The target is a JAB1/MPN/MOV34 metalloenzyme domain-containing protein from Paenibacillus, and the sequence used here may be just one domain of it. Its site is a largely nonpolar surface formed by helices and their neighbouring loops, and the binder is a helical miniprotein of 69 residues.

Target sequence: MEETMSNPSGSIHRIEFPCSVLKRIEDHVRTCYPEEACGVLLGYDANGGLITVTEFLPIKNTADQPLHAFTLHPAEWTSVVLTRPDLVGLFHSHPHTPPEPSAKDLAELEAFGSLLRIYAIGTPFRVSDGFRLKLATYEVTMPDHSGSIGHLNDNAGPAAPSPAHCRAQRYHLQPVPYASLK

Starting binder: MKDFEKEFIEEVVKTLEKNPPSERLEERIVQLAKSYIYENDLSEDEQREFIRAVRKAVEKEAKKAEKKN

This is the structural model for those sequences.
């Protein structure tokens, strides 16, 4: 597959958030706390490697254990994927842990990483007069899809994929700086 | 059929009622269906039933679009 669409330069070097978008994310995390908050990031690639986020859409978390996991509400997530060509990323919160991807986060990224350019994780913390969000931002990368063990074995014909099987992790989250725009 | 499957299929139908079927839209539907199969560890039988239901819904909407041509 010679798809060169989403990342012609091969890397994202900066993500920009309007302050209003950051406030929307912060408000959603506050509203959901202590449950994991989640939603989508909409935006565009402004100039090869600079992603400008223009909108945050909160999505209901329908996980069975929302204090420790998130599941995007299926109808809301499906609607975004099918109708919003400006979808660029996902956001979710870690109510009690640093904003670094967990093993579970990385495993779940295998399911939808091809739909995303960026990822953001936020950790709320209390300050003297409020609620703030420590945000970490990442590029969704595919560092070695041609060298994975599964790729070498597929040359003879399609293997029946099993989602329950161990597999080479195709997608990773690479840290990328962000800047707030005011 | 599980709740997420119903919600997914209902949203696919709603989208196809407003947007003519296209190769790009169908590709997105397939990508998302595969992500749900993976995320929920569907058995082979569950996977087959889910894919069949998705395909049936897409074909039904495609027929409606052809009638209106």
């Amino acid at each position: 597959m010679e798809e060169t669409m989403s990342n012609p330069s091969g890397s994202i070097h900066r993500i920009e958030f309007p302050c209003s978008v950051l406030k929307r994310i912060e408000d959603h995390v506050r509203t959901c706390y202590p449950e994991e908050a989640c939603g989508v990031l909409l935006g565009y690639d402004a100039n090869g490697g600079l992603i400008t986020v223009t909108e945050f859409l909160p999505i209901k978390n329908t996980a069975d254990q929302p204090l420790h996991a998130f599941t995007l509400h299926p109808a809301e997530w499906t609607s975004v994927v099918l109708t919003r060509p400006d979808l660029v990323g996902l956001f979710h919160s870690h109510p009690h842990t640093p904003p670094e991807p967990s093993a579970k986060d990385l495993a779940e990224l295998e399911a939808f990483g091809s739909l995303l350019r960026i990822y953001a994780i936020g950790t709320p913390f209390r300050v003297s007069d409020g609620f703030r969000l420590k945000l970490a931002t990442y590029e969704v990368t595919m560092p070695d899809h041609s060298g994975s063990i599964g790729h070498l074995n597929d040359n003879a014909g399609p293997a029946a994929p099993s989602p329950a099987h161990c597999r080479a992790q195709r997608y990773h989250l690479q840290p990328v700086p962000y800047a707030s725009l005011k | 059929m599980k709740d997420f499957e119903k919600e997914f299929i209902e949203e696919v139908v709603k989208t196809l009622e407003k947007n003519p079927p296209s190769e790009r839209l169908e590709e997105r539907i397939v990508q998302l269906a595969k992500s749900y199969i993976y995320e929920n560890d569907l058995s082979e039988d569950e996977q087959r039933e889910f894919i069949r239901a998705v395909r049936k819904a897409v074909e039904k909407e495609a027929k409606k679009a052809e009638k209106k041509n």

One side of the site runs along the target's Pro74, Ala75, Trp77, Thr78, Ser79, Val81, Leu82 and Thr83, and the other includes Glu110, Ala111, Phe112, Ser114 and Leu115. The binder meets it with helices 1 and 2. All structures and outcomes here come from modelling, and none has been checked by experiment. Each step makes one or more changes to the parent, the best design up to that point, and is compared with it.

Step 1 is Glu7Asp/Leu25Arg. The binder's Glu7, in helix 1, rests on target Pro74, and its Leu25, in helix 2, rests on target Leu82. Predicted affinity falls sharply, and the parent stays. The variant cannot be placed on the target with confidence, so its contacts are unknown. Arginine brings charge to a nonpolar contact and aspartate offers the proline less carbon surface, so either could be responsible.

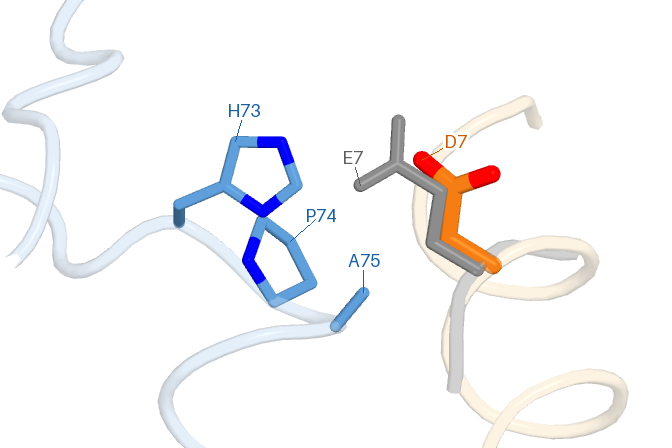
Glu7Asp, laid onto the parent's pose near target His73, Pro74 and Ala75, with the old side chain gray, the new one orange and target residues blue. The close-ups each come from a single predicted structure, whose polar contacts are dashed; a bond that most other predictions lack is treated as absent in the text.

Step 2, Phe8Leu/Tyr38Lys, replaces two aromatic residues: Phe8 lies against target Thr78, and Tyr38 against target Glu110 and Ala111. The variant is a much poorer predicted binder and is dropped. Again the model finds no reliable binding position. Lysine might seem a natural partner for Glu110, but any benefit is hidden, perhaps by the loss of ring surface at one or both positions.

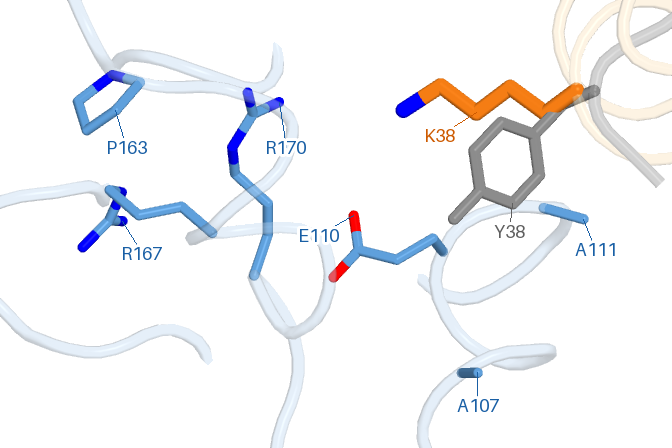
Tyr38Lys, with target Ala107, Glu110, Ala111 and Arg167 among the residues drawn.

Step 3 makes Phe4Glu/Phe8Met in helix 1, where the two rings cover target Pro74 and Thr78 respectively. It ranks far lower, leaving the parent in place. Glu4 still reaches Pro74, but Met8 only grazes Thr78 and the binder shifts on the target. Flexible chains probably support this helix less well than broad, rigid rings.

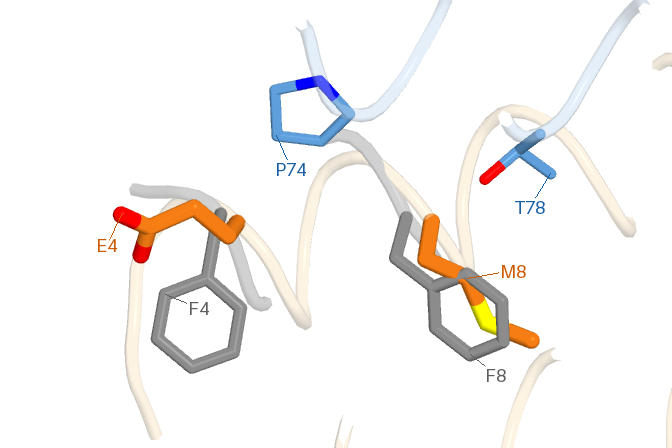
Phe4Glu/Phe8Met beside target Pro74 and Thr78.

Step 4 is Thr15Val/Arg28Lys. Thr15 in helix 1 contacts target Leu82, and Arg28 in helix 2 contacts target Leu115. Predicted affinity rises, and this design becomes the parent. Val15 touches both Leu82 and Thr83, Lys28 only brushes Val81, Leu82 and Leu115, and the binder's Leu32 gains contact with Leu82. Valine has threonine's shape with a methyl in place of the hydroxyl, which plausibly suits a leucine neighbour, though the two changes cannot be credited separately.

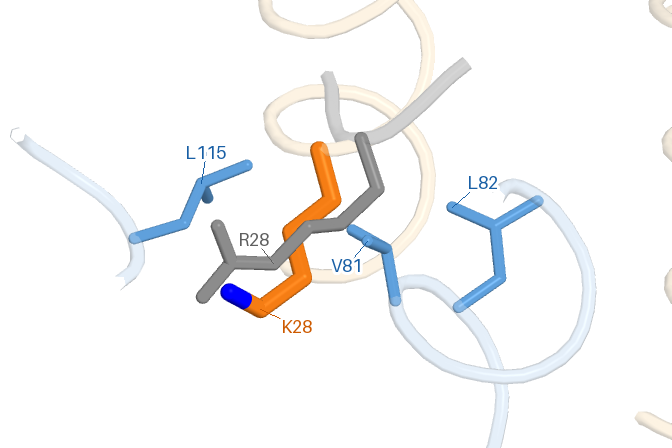
Arg28Lys near target Val81, Leu82 and Leu115.

Step 5, Glu7Arg/Phe8Leu, alters the neighbouring binder residues that sit on target Pro74 and Thr78. The pair is expected to reduce affinity greatly and is not kept. Arg7 makes no lasting contact, and Leu8 hardly reaches Thr78. The binder's Tyr36 gains a hydrogen bond to Thr78, but Phe4 leaves Pro74, and Glu11 loses both its contact with target Ala75 and its hydrogen bond to Ser79. Helix 1 appears to loosen as a whole.

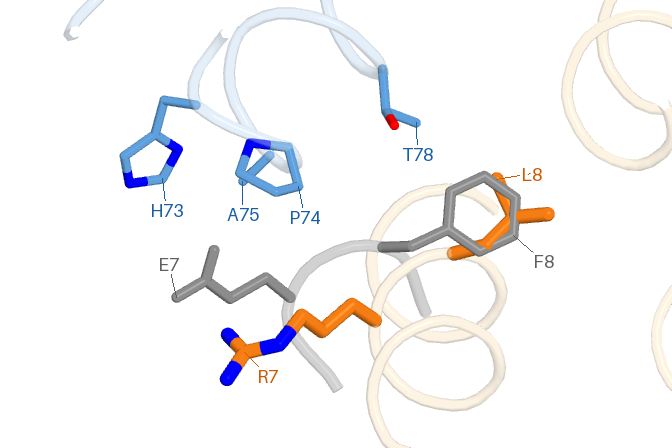
Glu7Arg/Phe8Leu with target His73, Pro74, Ala75 and Thr78.

In step 6 the changes are Glu7Met/Tyr38Met, where the parent touches target Pro74 and Glu110 respectively. The result is a better predicted binder, and both methionines are carried forward. Met7 keeps the Pro74 contact, while Met38 lies against Glu110 and Ala111. A long, uncharged chain may suit proline and alanine surfaces better than the charged residues tried at these positions. Position 38 evidently does not need a ring.

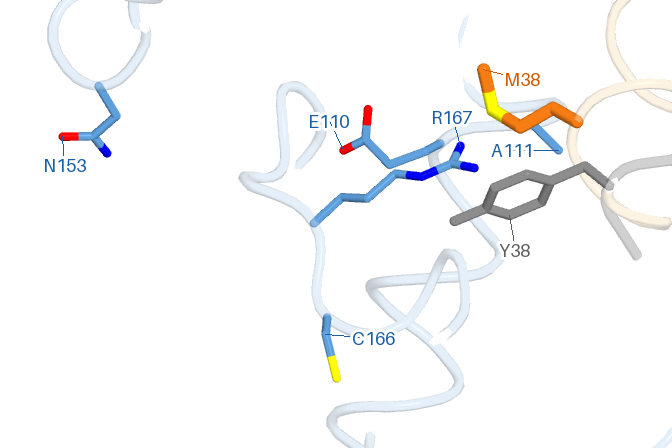
Tyr38Met, with target Glu110 and Ala111 among the residues drawn.

Step 7 tries Phe4Met/Val12Ile. In this parent Phe4 only skims target Pro74, and Val12 is in light contact with target Thr78 and Leu82. Predicted affinity falls steeply, so the parent is retained. Met4 actually sits more closely on Pro74, and Ile12 touches as lightly as valine did, so the contacts do not explain the result. Disturbed packing within the binder is one possibility.

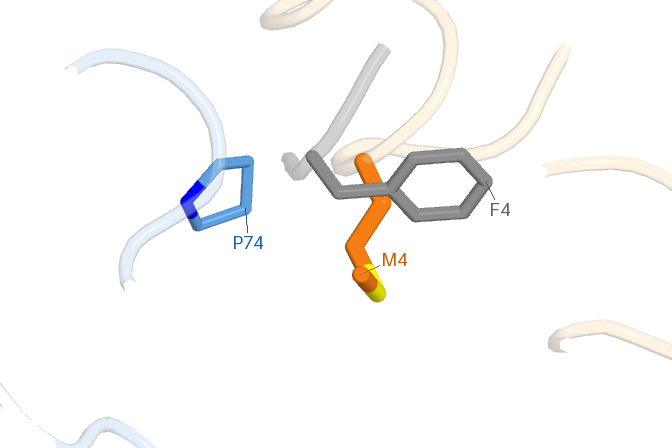
Phe4Met next to target Pro74.

Step 8 is a single change, Tyr36Phe, to the helix 2 ring that rests on target Pro74. It is expected to enhance affinity and joins the parent. Phe36 contacts Trp77 as well as Pro74, and the binder's Ser35 gains a hydrogen bond to the backbone of target Ala111. Only a hydroxyl has been removed, which suggests that this nonpolar spot favors a ring with no polar group to bury.

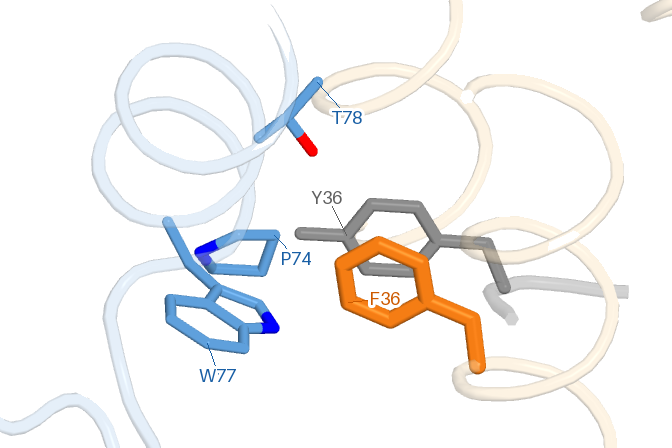
Tyr36Phe among target Pro74, Trp77 and Thr78.

Step 9 is Phe8Gln/Gln31Met. Phe8 covers target Thr78, while Gln31 in helix 2 hydrogen-bonds to target Ser114 and leans on Leu115. The variant ranks much lower and is set aside. Gln8 touches Thr78 and forms a hydrogen bond with it, and Met31 keeps Leu115 but has no bond to Ser114. The binder shifts, with Leu32 gaining target Leu82 and Phe36 losing Trp77. A new hydrogen bond is seemingly not enough to offset what the pair gives up.

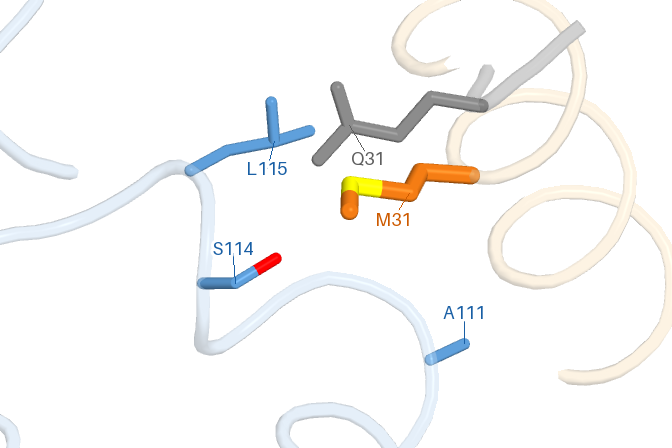
Gln31Met near target Ala111, Ser114 and Leu115.

Step 10 makes Ile37Val/Glu44Ala. Ile37 in helix 2 just brushes target Leu152, and Glu44 in helix 3 has no persistent target contact. Predicted affinity is about the same, and the parent stays. Neither new residue engages the target. Elsewhere, Lys28 settles against target Val81 and Leu82, Glu39 comes near the like-charged target Glu108, and Ser35 loses its hydrogen bond. These small gains and losses may cancel.

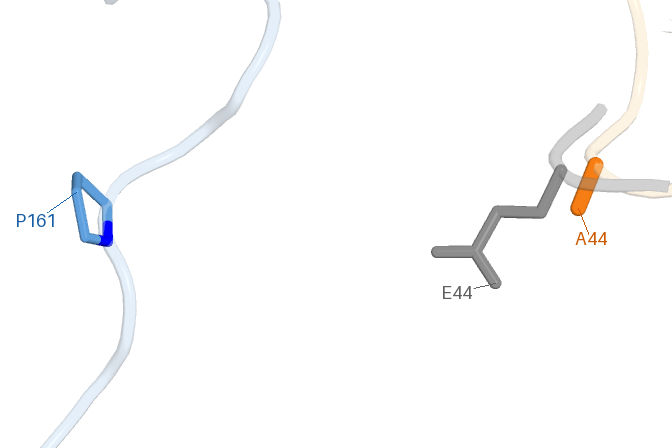
Glu44Ala with target Pro161.

Step 11, Glu10Asp/Glu17Ala/Glu27Arg, replaces three glutamates of helices 1 and 2 that make no regular contact with the target. It ranks level with the parent and is not adopted. The replacements make no such contact either, which probably explains why even a charge reversal is tolerated.

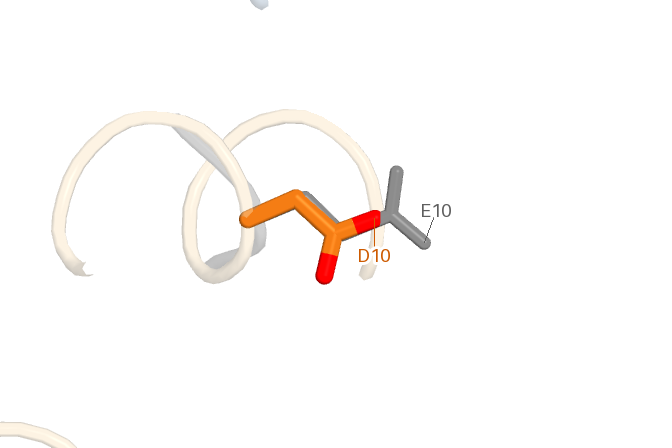
Glu10Asp, with no target residue close enough to be drawn.

Step 12 is Val12Ile/Leu32His. Val12 lightly touches target Thr78 and Leu82, while Leu32 sits in the middle of the site on Trp77, Thr78 and Val81. Predicted affinity falls a long way, and the changes are discarded. Ile12 remains a light contact, and His32 keeps leucine's partners and adds a hydrogen bond to Thr78. However, the binder moves: Phe8 leaves Thr78, Leu25 leaves Leu82, and Gln31 loses its bond to Ser114. A polar ring may fit poorly in this nonpolar centre, but Val12Ile also featured in step 7 and could contribute to both losses.

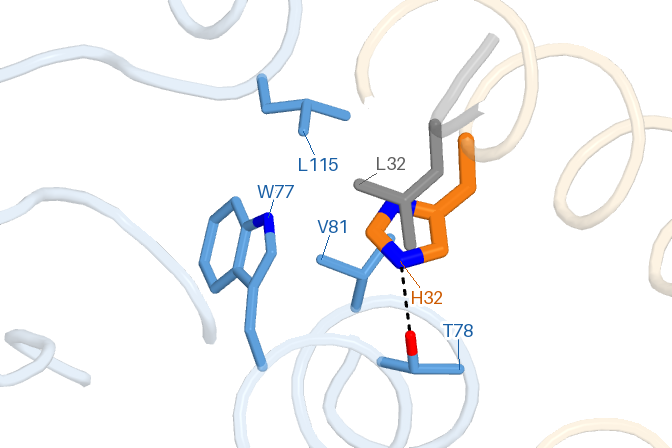
Leu32His with target Trp77, Thr78, Val81 and Leu115.

Step 13 makes Ile51Thr in helix 3, where the isoleucine grazes target Asp154. Predicted affinity is essentially unchanged, and the parent is kept. Thr51 has no stable contact with the target, so that light touch seems to matter little.

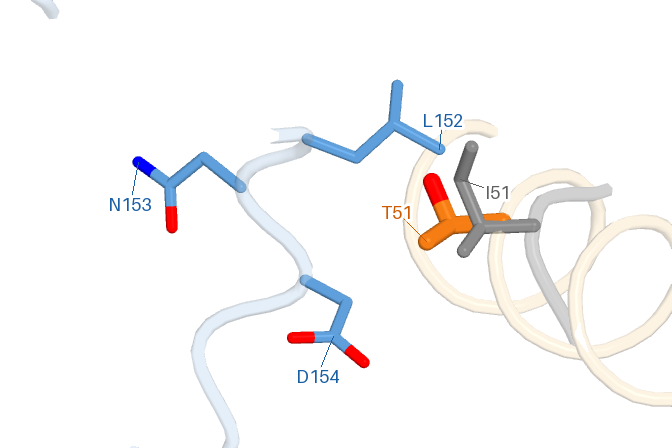
Ile51Thr near target Leu152, Asn153 and Asp154.

Step 14, Ile51Val/Arg55Gln, changes two helix 3 residues that both lie just within reach of target Asp154. The variant is a comparable predicted binder and does not replace the parent. Both contacts disappear. Arginine can pair with aspartate, but such a faint encounter apparently adds little.

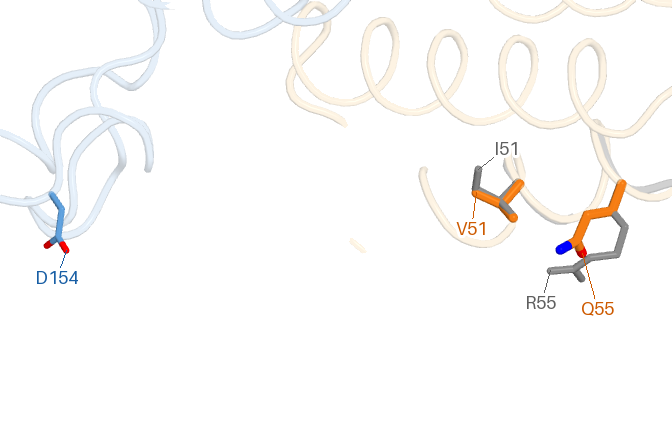
Ile51Val/Arg55Gln with target Asp154.

Step 15 is Phe8Tyr, adding a hydroxyl to the ring on target Thr78. It ranks about the same, so Phe8 stays. Tyr8 holds the Thr78 contact although the binder shifts. Lys28 gains a hydrogen bond to the backbone of target Val81, Leu32 trades Trp77 for Leu82, and Gln31 comes off Leu115. Every variant with leucine, methionine or glutamine at position 8 ranks far lower, which points to the ring as the useful feature, although each of those carries a second change.

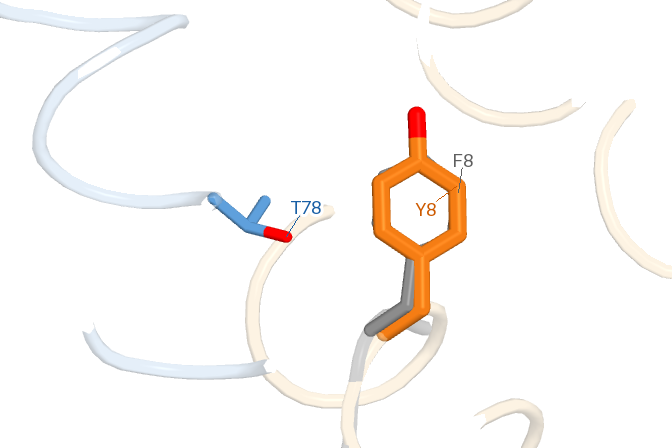
Phe8Tyr beside target Thr78.

Step 16 combines Glu10Asn/Leu25Val/Ser35Gly. Glu10 has no regular target contact, Leu25 rests on target Leu82, and Ser35 hydrogen-bonds to the backbone of target Ala111. Predicted affinity rises, and all three pass into the parent. Asn10 stays clear of the target, Val25 only skims Leu82, and Gly35 lightly touches Ala111 and Phe112. Meanwhile Lys28 gains target Val81, and Leu32 gains Leu82 and Phe112. Smaller side chains may let helix 2 settle closer and outweigh the lost hydrogen bond, but no one change is isolated.

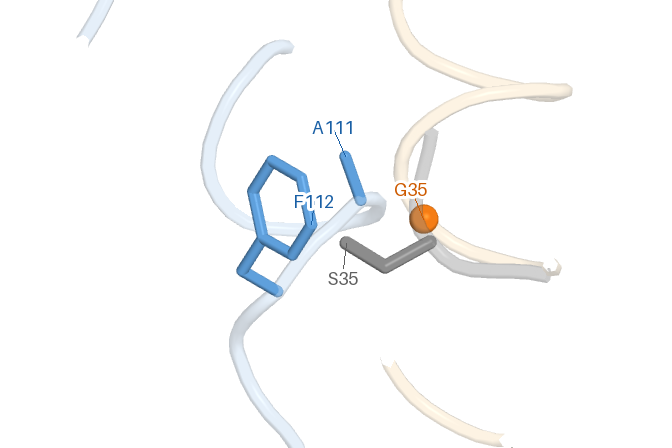
Ser35Gly next to target Ala111 and Phe112.

Step 17 is Gln31Ile/Glu39Gln. Gln31 bonds to target Ser114 and touches Leu115, and Glu39 brushes target Thr71, Ala111 and Phe112. The pair is expected to leave affinity much as it is, and is not carried forward. Ile31 keeps Leu115 without the hydrogen bond, while Gln39 retains the light contacts and adds one with Glu108. The Ser114 bond looks dispensable, which makes Phe8Gln the likelier cause of the loss in step 9.

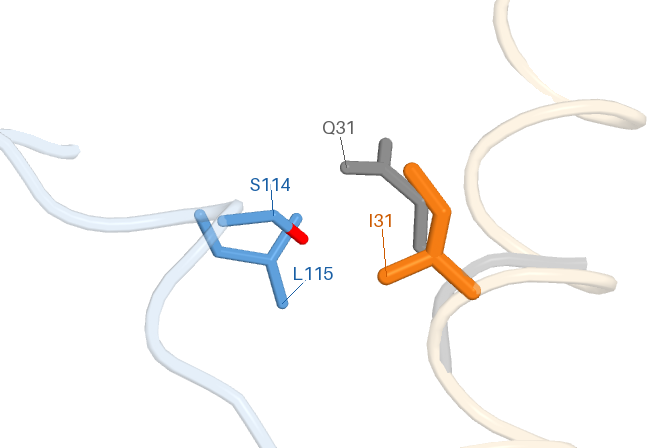
Gln31Ile near target Ser114 and Leu115.

Step 18 makes Glu11Val in helix 1, where the glutamate lies across target Ala75, Thr78 and Ser79 and hydrogen-bonds to Ser79. Predicted affinity holds steady, and the parent stays. Val11 covers the same residues without the bond, and Val15 loses target Thr83. Covering this surface may matter more than bonding to it.

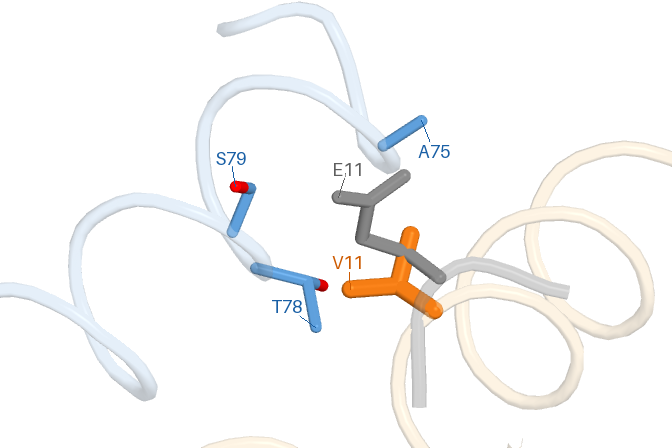
Glu11Val with target Ala75, Thr78 and Ser79.

The best design overall comes from step 16 and carries Glu7Met/Glu10Asn/Thr15Val/Leu25Val/Arg28Lys/Ser35Gly/Tyr36Phe/Tyr38Met. It ranks far higher than the starting binder, and its interface is predicted with confidence.

Final binder: MKDFEKMFINEVVKVLEKNPPSERVEEKIVQLAKGFIMENDLSEDEQREFIRAVRKAVEKEAKKAEKKN

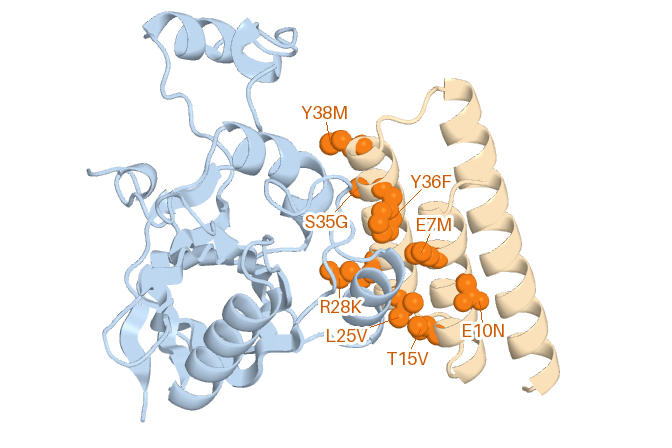
The whole final complex, with the target pale blue, the binder pale orange and the side chains that differ from the start as orange spheres.

The predictions favor a binder that covers this site with closely fitting nonpolar side chains. At the centre, the binder's Leu32 meets target Trp77, Thr78, Val81, Leu82 and Phe112, and Phe36 meets Pro74, Trp77 and Phe112. Phenylalanine over tyrosine at 36 is the only gain traced to a single change. Helix 1 appears to need an aromatic ring at 8 for Thr78, and does best with Phe4 and Met7 on Pro74. Val15 and Ile29 cover target Leu82, Met38 suits Glu110 and Ala111, and small residues at 25 and 35 are compatible with better predicted binding.

Around the edge, the binder's Lys28 lies on target Val81 and Leu115, and Arg24 bonds to the backbone of Leu82, a contact no step probes. The hydrogen bonds from binder positions 11, 31 and 35 appear replaceable, and the changes tried in helix 3 make little difference. The predictions argue against removing the rings at 4 or 8, enlarging Val12, putting histidine at 32, and placing aspartate or arginine at 7, arginine at 25 or lysine at 38, though each of these warnings rests on changes made in pairs.